Student: How does a nanobody grip a helical surface where aromatic rings and other nonpolar groups sit among charged side chains? That is the problem posed by this extradiol ring-cleavage dioxygenase LigAB LigA subunit domain-containing protein from Alphaproteobacteria.

The target is: MTDYWLNKLIFELQGPDGKDQWSNDRANVIARYPLLPEVKEALLQDDIGTLLPLMNPYLMRFFLLLLGHDDQQSIALLEKFQTDNDRERLNG

The starting nanobody is: DVQLQESGGGSVQAGGSLTLSCTASGLTFRIYYMGWYRQAPGKERELIATIDDDGDTLYKDSVQGRFIITRDNTGDNTKSTVTLQMNRLKPEDTAVYYCNTMDEETFKMTWGQGTRVTVSS

Predicted complex (target, then binder):
């Protein structure tokens, strides 16, 4: 189940200023949203295992790029995340 | 292979409305996230609206309340259509608008070719 305010936070970090805000003043960005305490702590600790299940897939990819991964690394991390969790596989 | 076809772009006066449409074909399952991006001249491409397989939506603040993303119920496993209703358009909405799909299993994106929207003051 996704978390609305977490997704909203990540969504609004798009654009030229968002990466700088996250790099330089993450605590201020987090404070703008009514996030659950567990989500706040996970954002402060880069706890992607806690965060990714709460995100829209578009925002999962963007968030990993925000953390410094390239596109191939981000896809690989997401594929590993999906394999490591109880998420149901889809027949292709 | 997923293929996207966008339509509905054009020129409109500020305050006007446009409807963009995007048909995805070649889908294997109904579990695709769909979204609209836009890229204004000299700017980076930005995600502005998403719709998941349950019909839940998320919007960037700059378009919240003016743009409405909708999706048919994906009754055909091989096709889906997403629509972006754009109301109260402003000159800053001028951009190329791209439809996008994301495969939930592989996380790979497919991009449309883009449709230009021009909003005159």
């Amino acid at each position: 189940m996704t978390d609305y305010w977490l997704n909203k936070l990540i969504f609004e970090l798009q654009g030229p200023d968002g990466k700088d805000q996250w790099s330089n003043d993450r605590a201020n960005v987090i404070a703008r949203y009514p996030l659950l305490p567990e989500v706040k702590e996970a954002l402060l600790q880069d706890d992607i295992g806690t965060l990714l299940p709460l995100m829209n897939p578009y925002l999962m990819r963007f968030f990993l790029l925000l953390l410094g991964h390239d596109d191939q690394q981000s896809i690989a991390l997401l594929e590993k995340f999906q394999t490591d969790n109880d998420r149901e596989r889809l027949n292709g | 292979d997923v293929q996207l076809q966008e339509s509905g772009g054009g020129s409109v006066q500020a305050g006007g409305s446009l409807t963009l449409s995007c048909t995805a074909s070649g889908l294997t399952f109904r579990i695709y996230y769909m979204g609209w991006y836009r890229q204004a001249p000299g700017k980076e491409r930005e995600l502005i609206a998403t719709i998941d397989d349950d019909g839940d939506t998320l919007y960037k603040d700059s378009v919240q309340g003016r743009f409405i993303i909708t999706r048919d119920n994906t009754g055909d496993n091989t096709k889906s259509t997403v629509t972006l209703q754009m109301n109260r358009l402003k000159p800053e909405d001028t951009a190329v608008y791209y439809c996008n799909t994301m495969d939930e299993e592989t996380f790979k994106m497919t991009w449309g070719q883009g449709t230009r929207v021009t909003v005159s003051s």

Tutor: It has to cover nonpolar surface while leaving buried polar groups with partners. Every structure and binding change we discuss is a computed prediction, not an observation. Each step modifies the incumbent, the best design so far, and numbering runs sequentially along each chain.

Student: What does N100Y+F107E do in CDR3? Binder N100 hydrogen-bonds to and rests against target Y58, while F107 contacts target P57, M60, R61, L78 and Q82.

Tutor: It is predicted to be strongly deleterious, and no reliable complex emerges. Crowding at 100 or charge on a nonpolar patch could be responsible.

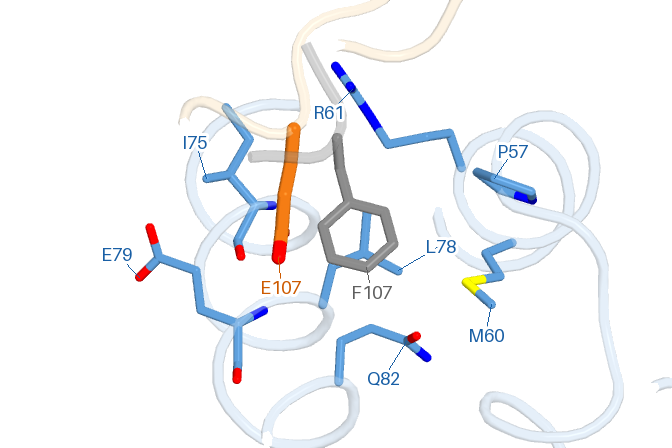
F107E is shown near target P57, M60, R61 and L78, with the old side chain gray, the new one orange and target residues blue. The close-ups each come from a single predicted structure, whose polar contacts are dashed; the text follows the consensus of the predictions, so the two can differ.

Student: And Y59Q in CDR2, where the tyrosine has a backbone hydrogen bond with target K8?

Tutor: This swap is predicted to be beneficial and gives a new incumbent. The bond persists and binder F107 loses target Q82, so the contacts don't explain the gain.

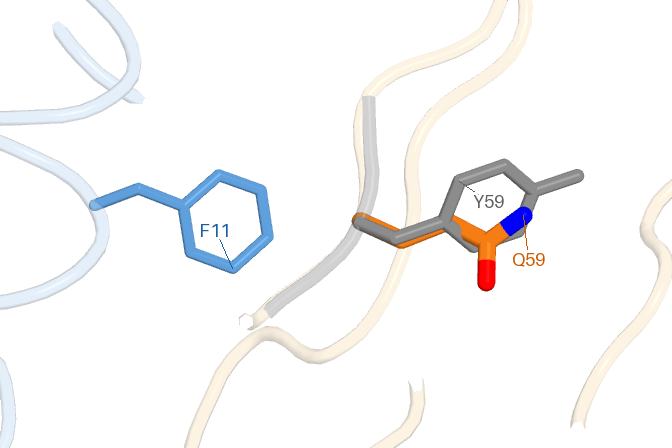
Y59Q is shown with target F11.

Student: What about T101V+M102I in CDR3? T101 grazes target Y58, and M102 lies against target P57, Y58 and R61.

Tutor: The pair is predicted to be beneficial and carries forward. V101 stays peripheral, I102 keeps P57 and Y58, and binder F107 now packs against R61. Branched nonpolar residues may settle the loop, though neither swap can be credited alone.

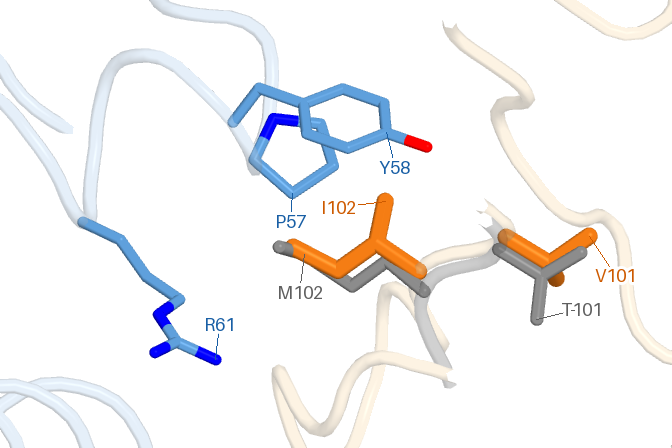
T101V+M102I is shown with target P57, Y58 and R61.

Student: How does T106E fare? That CDR3 threonine only brushes target I75 and E79.

Tutor: It is predicted to be strongly deleterious. The glutamate finds no lasting contact, and binder K60 loses its salt bridge to target E12. Repulsion from E79 may contribute.

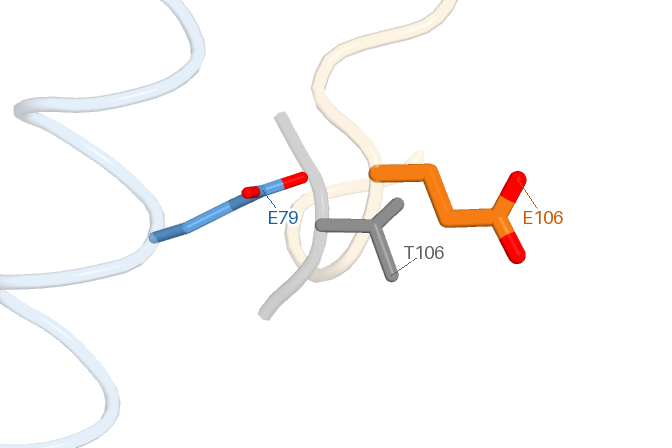
T106E is shown with target E79.

Student: And N100S+V101F, changing the asparagine bonded to target Y58 and the valine that skims it?

Tutor: That step is predicted to be highly deleterious. Serine keeps the hydrogen bonding but not the packing, F101 remains marginal, and binder F107 stops packing against target M60 and R61. Despite new contacts elsewhere, the loop probably fits less well.

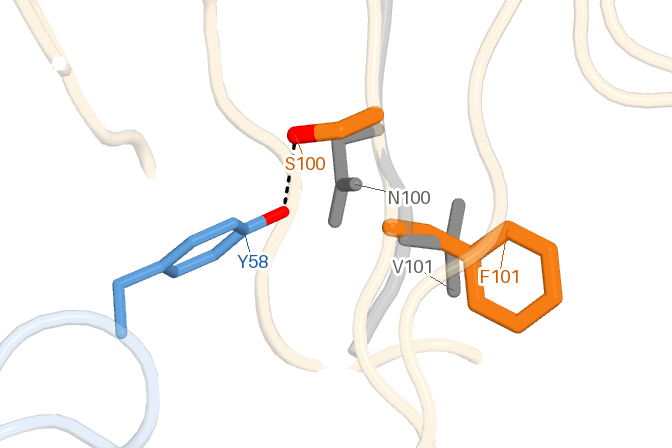
N100S+V101F is shown with target Y58.

Student: What of N100L+I102L? Both old residues touch target Y58, and I102 also meets target P57.

Tutor: Together they are predicted to be strongly deleterious. L102 keeps those contacts, but L100 has no stable partner, and hydrogen bonds from binder G35 to Y58 and binder T50 to target N56 disappear. Losing the amide plausibly unsettles this polar network.

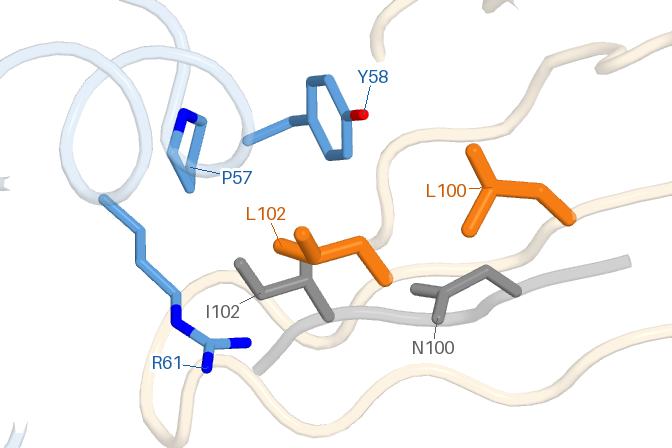
N100L+I102L is shown with target P57, Y58 and R61.

Student: And Y33W+T106I? Y33, in CDR1, lies against target N56, P57 and Y58, while T106 skirts target I75 and E79.

Tutor: This is predicted to be deleterious. Tryptophan keeps those partners and adds target T2, while isoleucine only grazes I75. Extra contact need not mean better fit, although either swap could carry the cost.

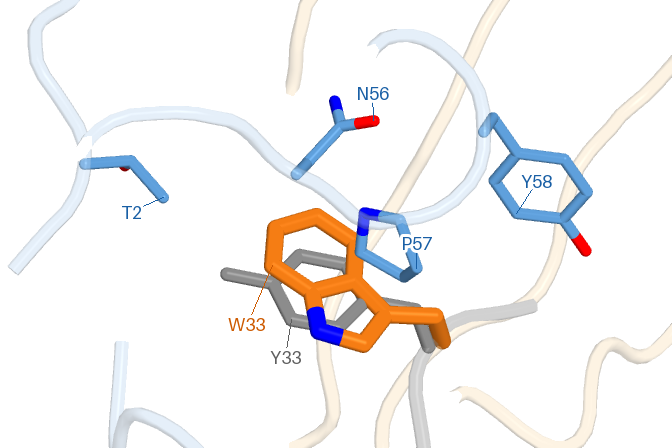
Y33W is shown with target T2, N56, P57 and Y58.

Student: What happens with G35A+L58R? G35 in CDR1 has a backbone hydrogen bond with target Y58. The binder's own L58, in CDR2, covers target Y4, N7, K8 and F11.

Tutor: The combination is predicted to be severely deleterious, leaving no trustworthy binding pose. The added methyl may crowd target Y58, or arginine may be ill suited beside K8 and the aromatic rings.

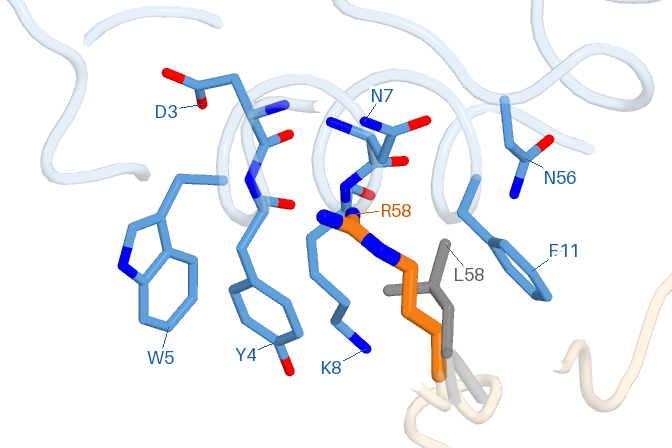
L58R is laid onto the earlier design's pose, near target Y4, N7, K8 and F11.

Student: And Y33I alone, replacing the ring against target N56, P57 and Y58?

Tutor: It is predicted to be strongly deleterious. Isoleucine touches target F11 instead, which suggests that the binder has shifted on the target.

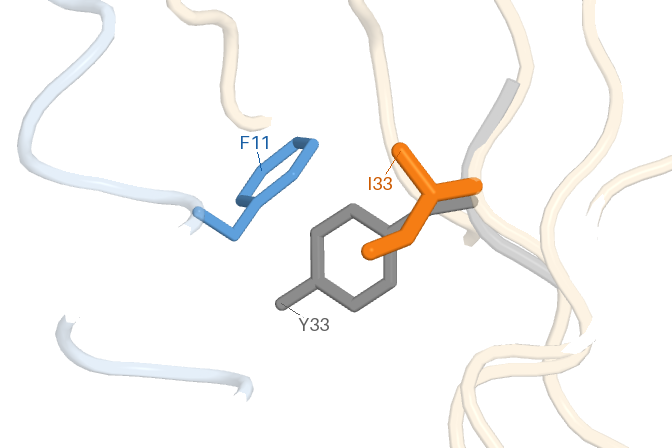
Y33I is shown near target F11, with the old binder laid onto the new pose.

Student: What about T50L in CDR2? The threonine hydrogen-bonds to target N56 and touches target Y58.

Tutor: That swap is predicted to be deleterious. Leucine touches both residues but has no hydroxyl, and the lost hydrogen bond is the likely cost.

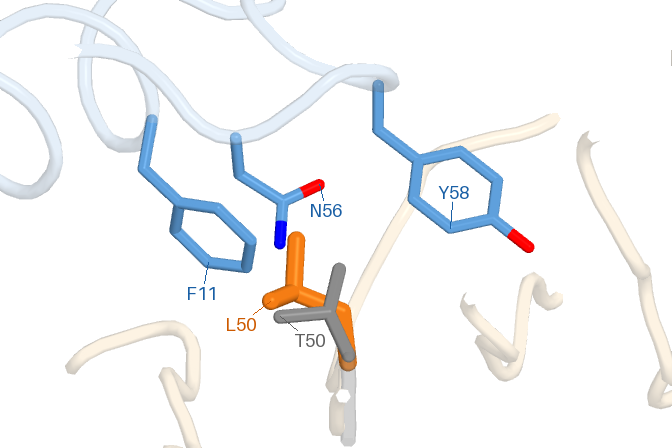
T50L is shown with target F11, N56 and Y58.

Student: How about Y33D+Q59Y? Y33 meets target N56, P57 and Y58, and Q59 has the backbone bond with target K8.

Tutor: The step is predicted to be beneficial and becomes the incumbent, undoing the earlier swap at 59. The K8 bond stays, while D33 packs against P57 and Y58 and has a backbone hydrogen bond with Y58. A small polar residue may fit better here, but its effect isn't isolated.

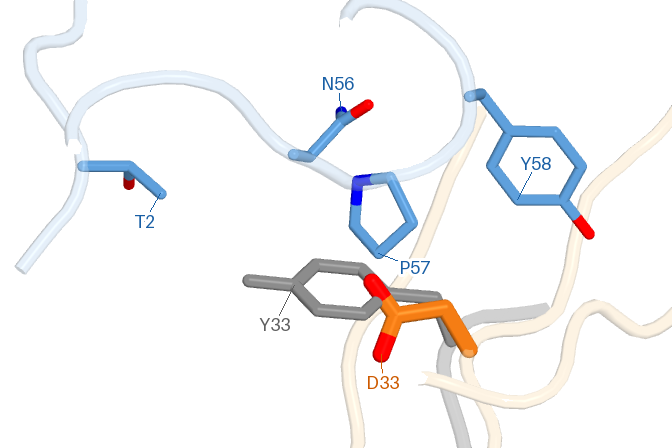
Y33D is shown with target T2, N56, P57 and Y58.

Student: And V101L+T106K? V101 hardly reaches target Y58, and T106 hardly reaches target I75 and E79.

Tutor: These are jointly predicted to be strongly deleterious. Both positions remain marginal, with no salt bridge from lysine to E79. Binder T50 loses its bond to target N56, and F107 its packing against target R61, perhaps because the loop changes shape.

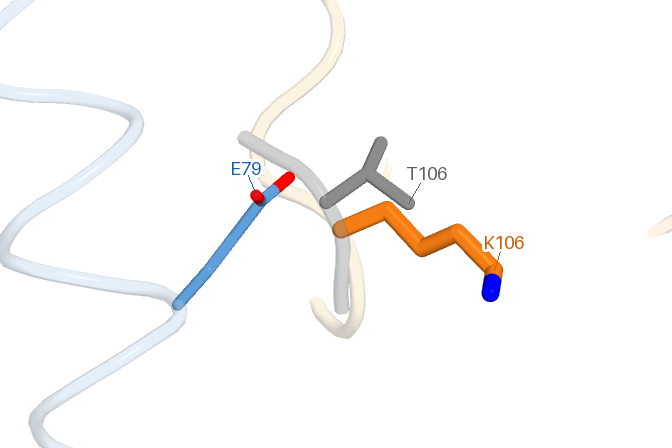
T106K is shown with target E79.

Student: What does D33I do, given the aspartate's packing against target P57 and Y58 and its backbone bond with Y58?

Tutor: It is predicted to be highly deleterious. The same contacts remain, so they offer no explanation. Isoleucine fares badly against both tyrosine and aspartate here, hinting that its branching or lack of polarity is unsuitable.

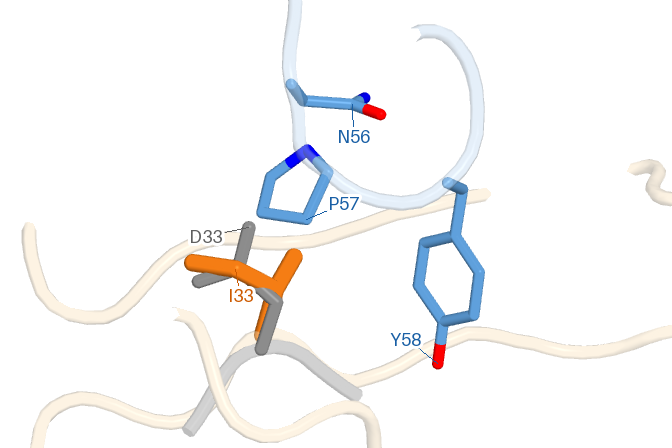
D33I is shown with target N56, P57 and Y58.

Student: And L58Y+T106V? Binder L58 sits on target Y4, N7, K8 and F11, and T106 brushes target I75 and E79.

Tutor: The pair is predicted to be strongly deleterious, with no dependable pose. Tyrosine may be too bulky for the leucine's place, but every step that alters T106 also loses, so the blame is uncertain.

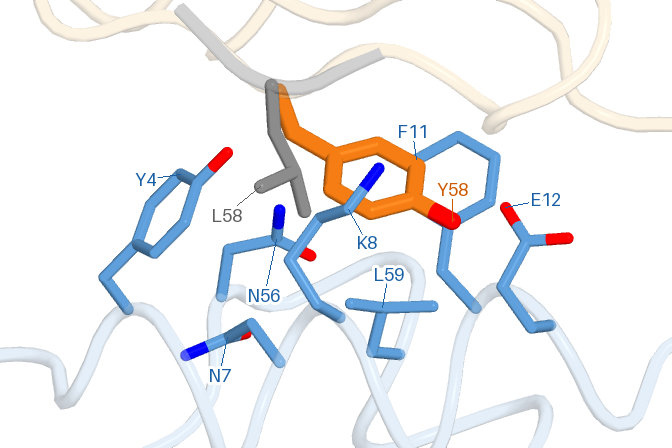
L58Y is laid onto the earlier design's pose, near target Y4, N7, K8 and F11.

Student: What about F107L? The phenylalanine contacts target P57, M60, R61, L78 and Q82.

Tutor: This one is predicted to be deleterious. Leucine keeps most partners and the backbone bond with R61 but loses Q82. It probably fills this space less completely than the ring.

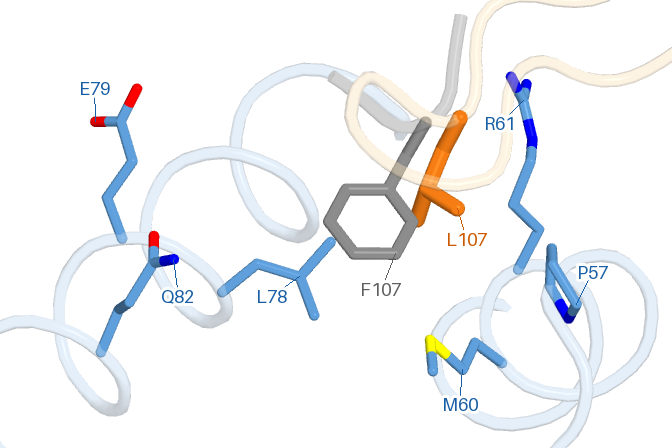
F107L is shown with target P57, M60, R61, L78 and Q82.

Student: And Y59W+E105Y? Y59 has its backbone bond with target K8, while E105 in CDR3 skims target E79 and Q82.

Tutor: The step is predicted to be deleterious. W59 keeps the bond and Y105 rests on Q82, but binder F107 stops packing against target R61. The added bulk may disturb existing contacts.

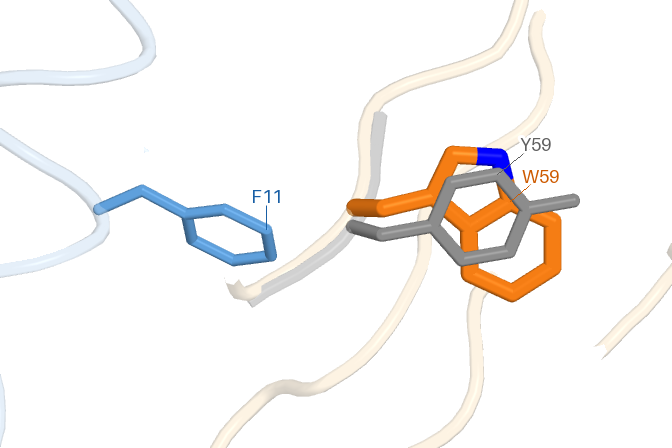
Y59W is shown with target F11.

Student: Which design comes out best overall?

Tutor: The incumbent with Y33D+T101V+M102I, which has a confidently modelled interface and is predicted to bind far better than the start.

Its sequence is: DVQLQESGGGSVQAGGSLTLSCTASGLTFRIYDMGWYRQAPGKERELIATIDDDGDTLYKDSVQGRFIITRDNTGDNTKSTVTLQMNRLKPEDTAVYYCNVIDEETFKMTWGQGTRVTVSS

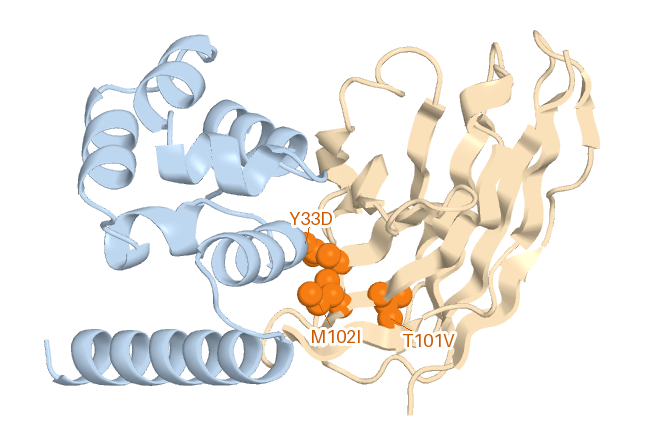
The final complex shows the target in pale blue and the binder in pale orange, with the Y33D+T101V+M102I side chains as orange spheres.

Student: So what does this target want from a binder?

Tutor: The predictions favor a close, partly polar enclosure for target Y58. Binder D33, G35, T50 and N100 supply compact shapes and hydrogen bonds there, while Y37, L47, I102 and M109 add packing. On one flank, they favor an aromatic F107 against target P57, M60, R61 and L78. On the other, binder L58 covers target Y4 and F11, and binder K60 and D61 form salt bridges with target E12 and K8.

They argue against isoleucine at binder position 33, leucine at 50 or 107, and glutamate at 106. They also disfavor replacing binder G35, L58 or N100, or enlarging V101, though that evidence comes only from paired swaps.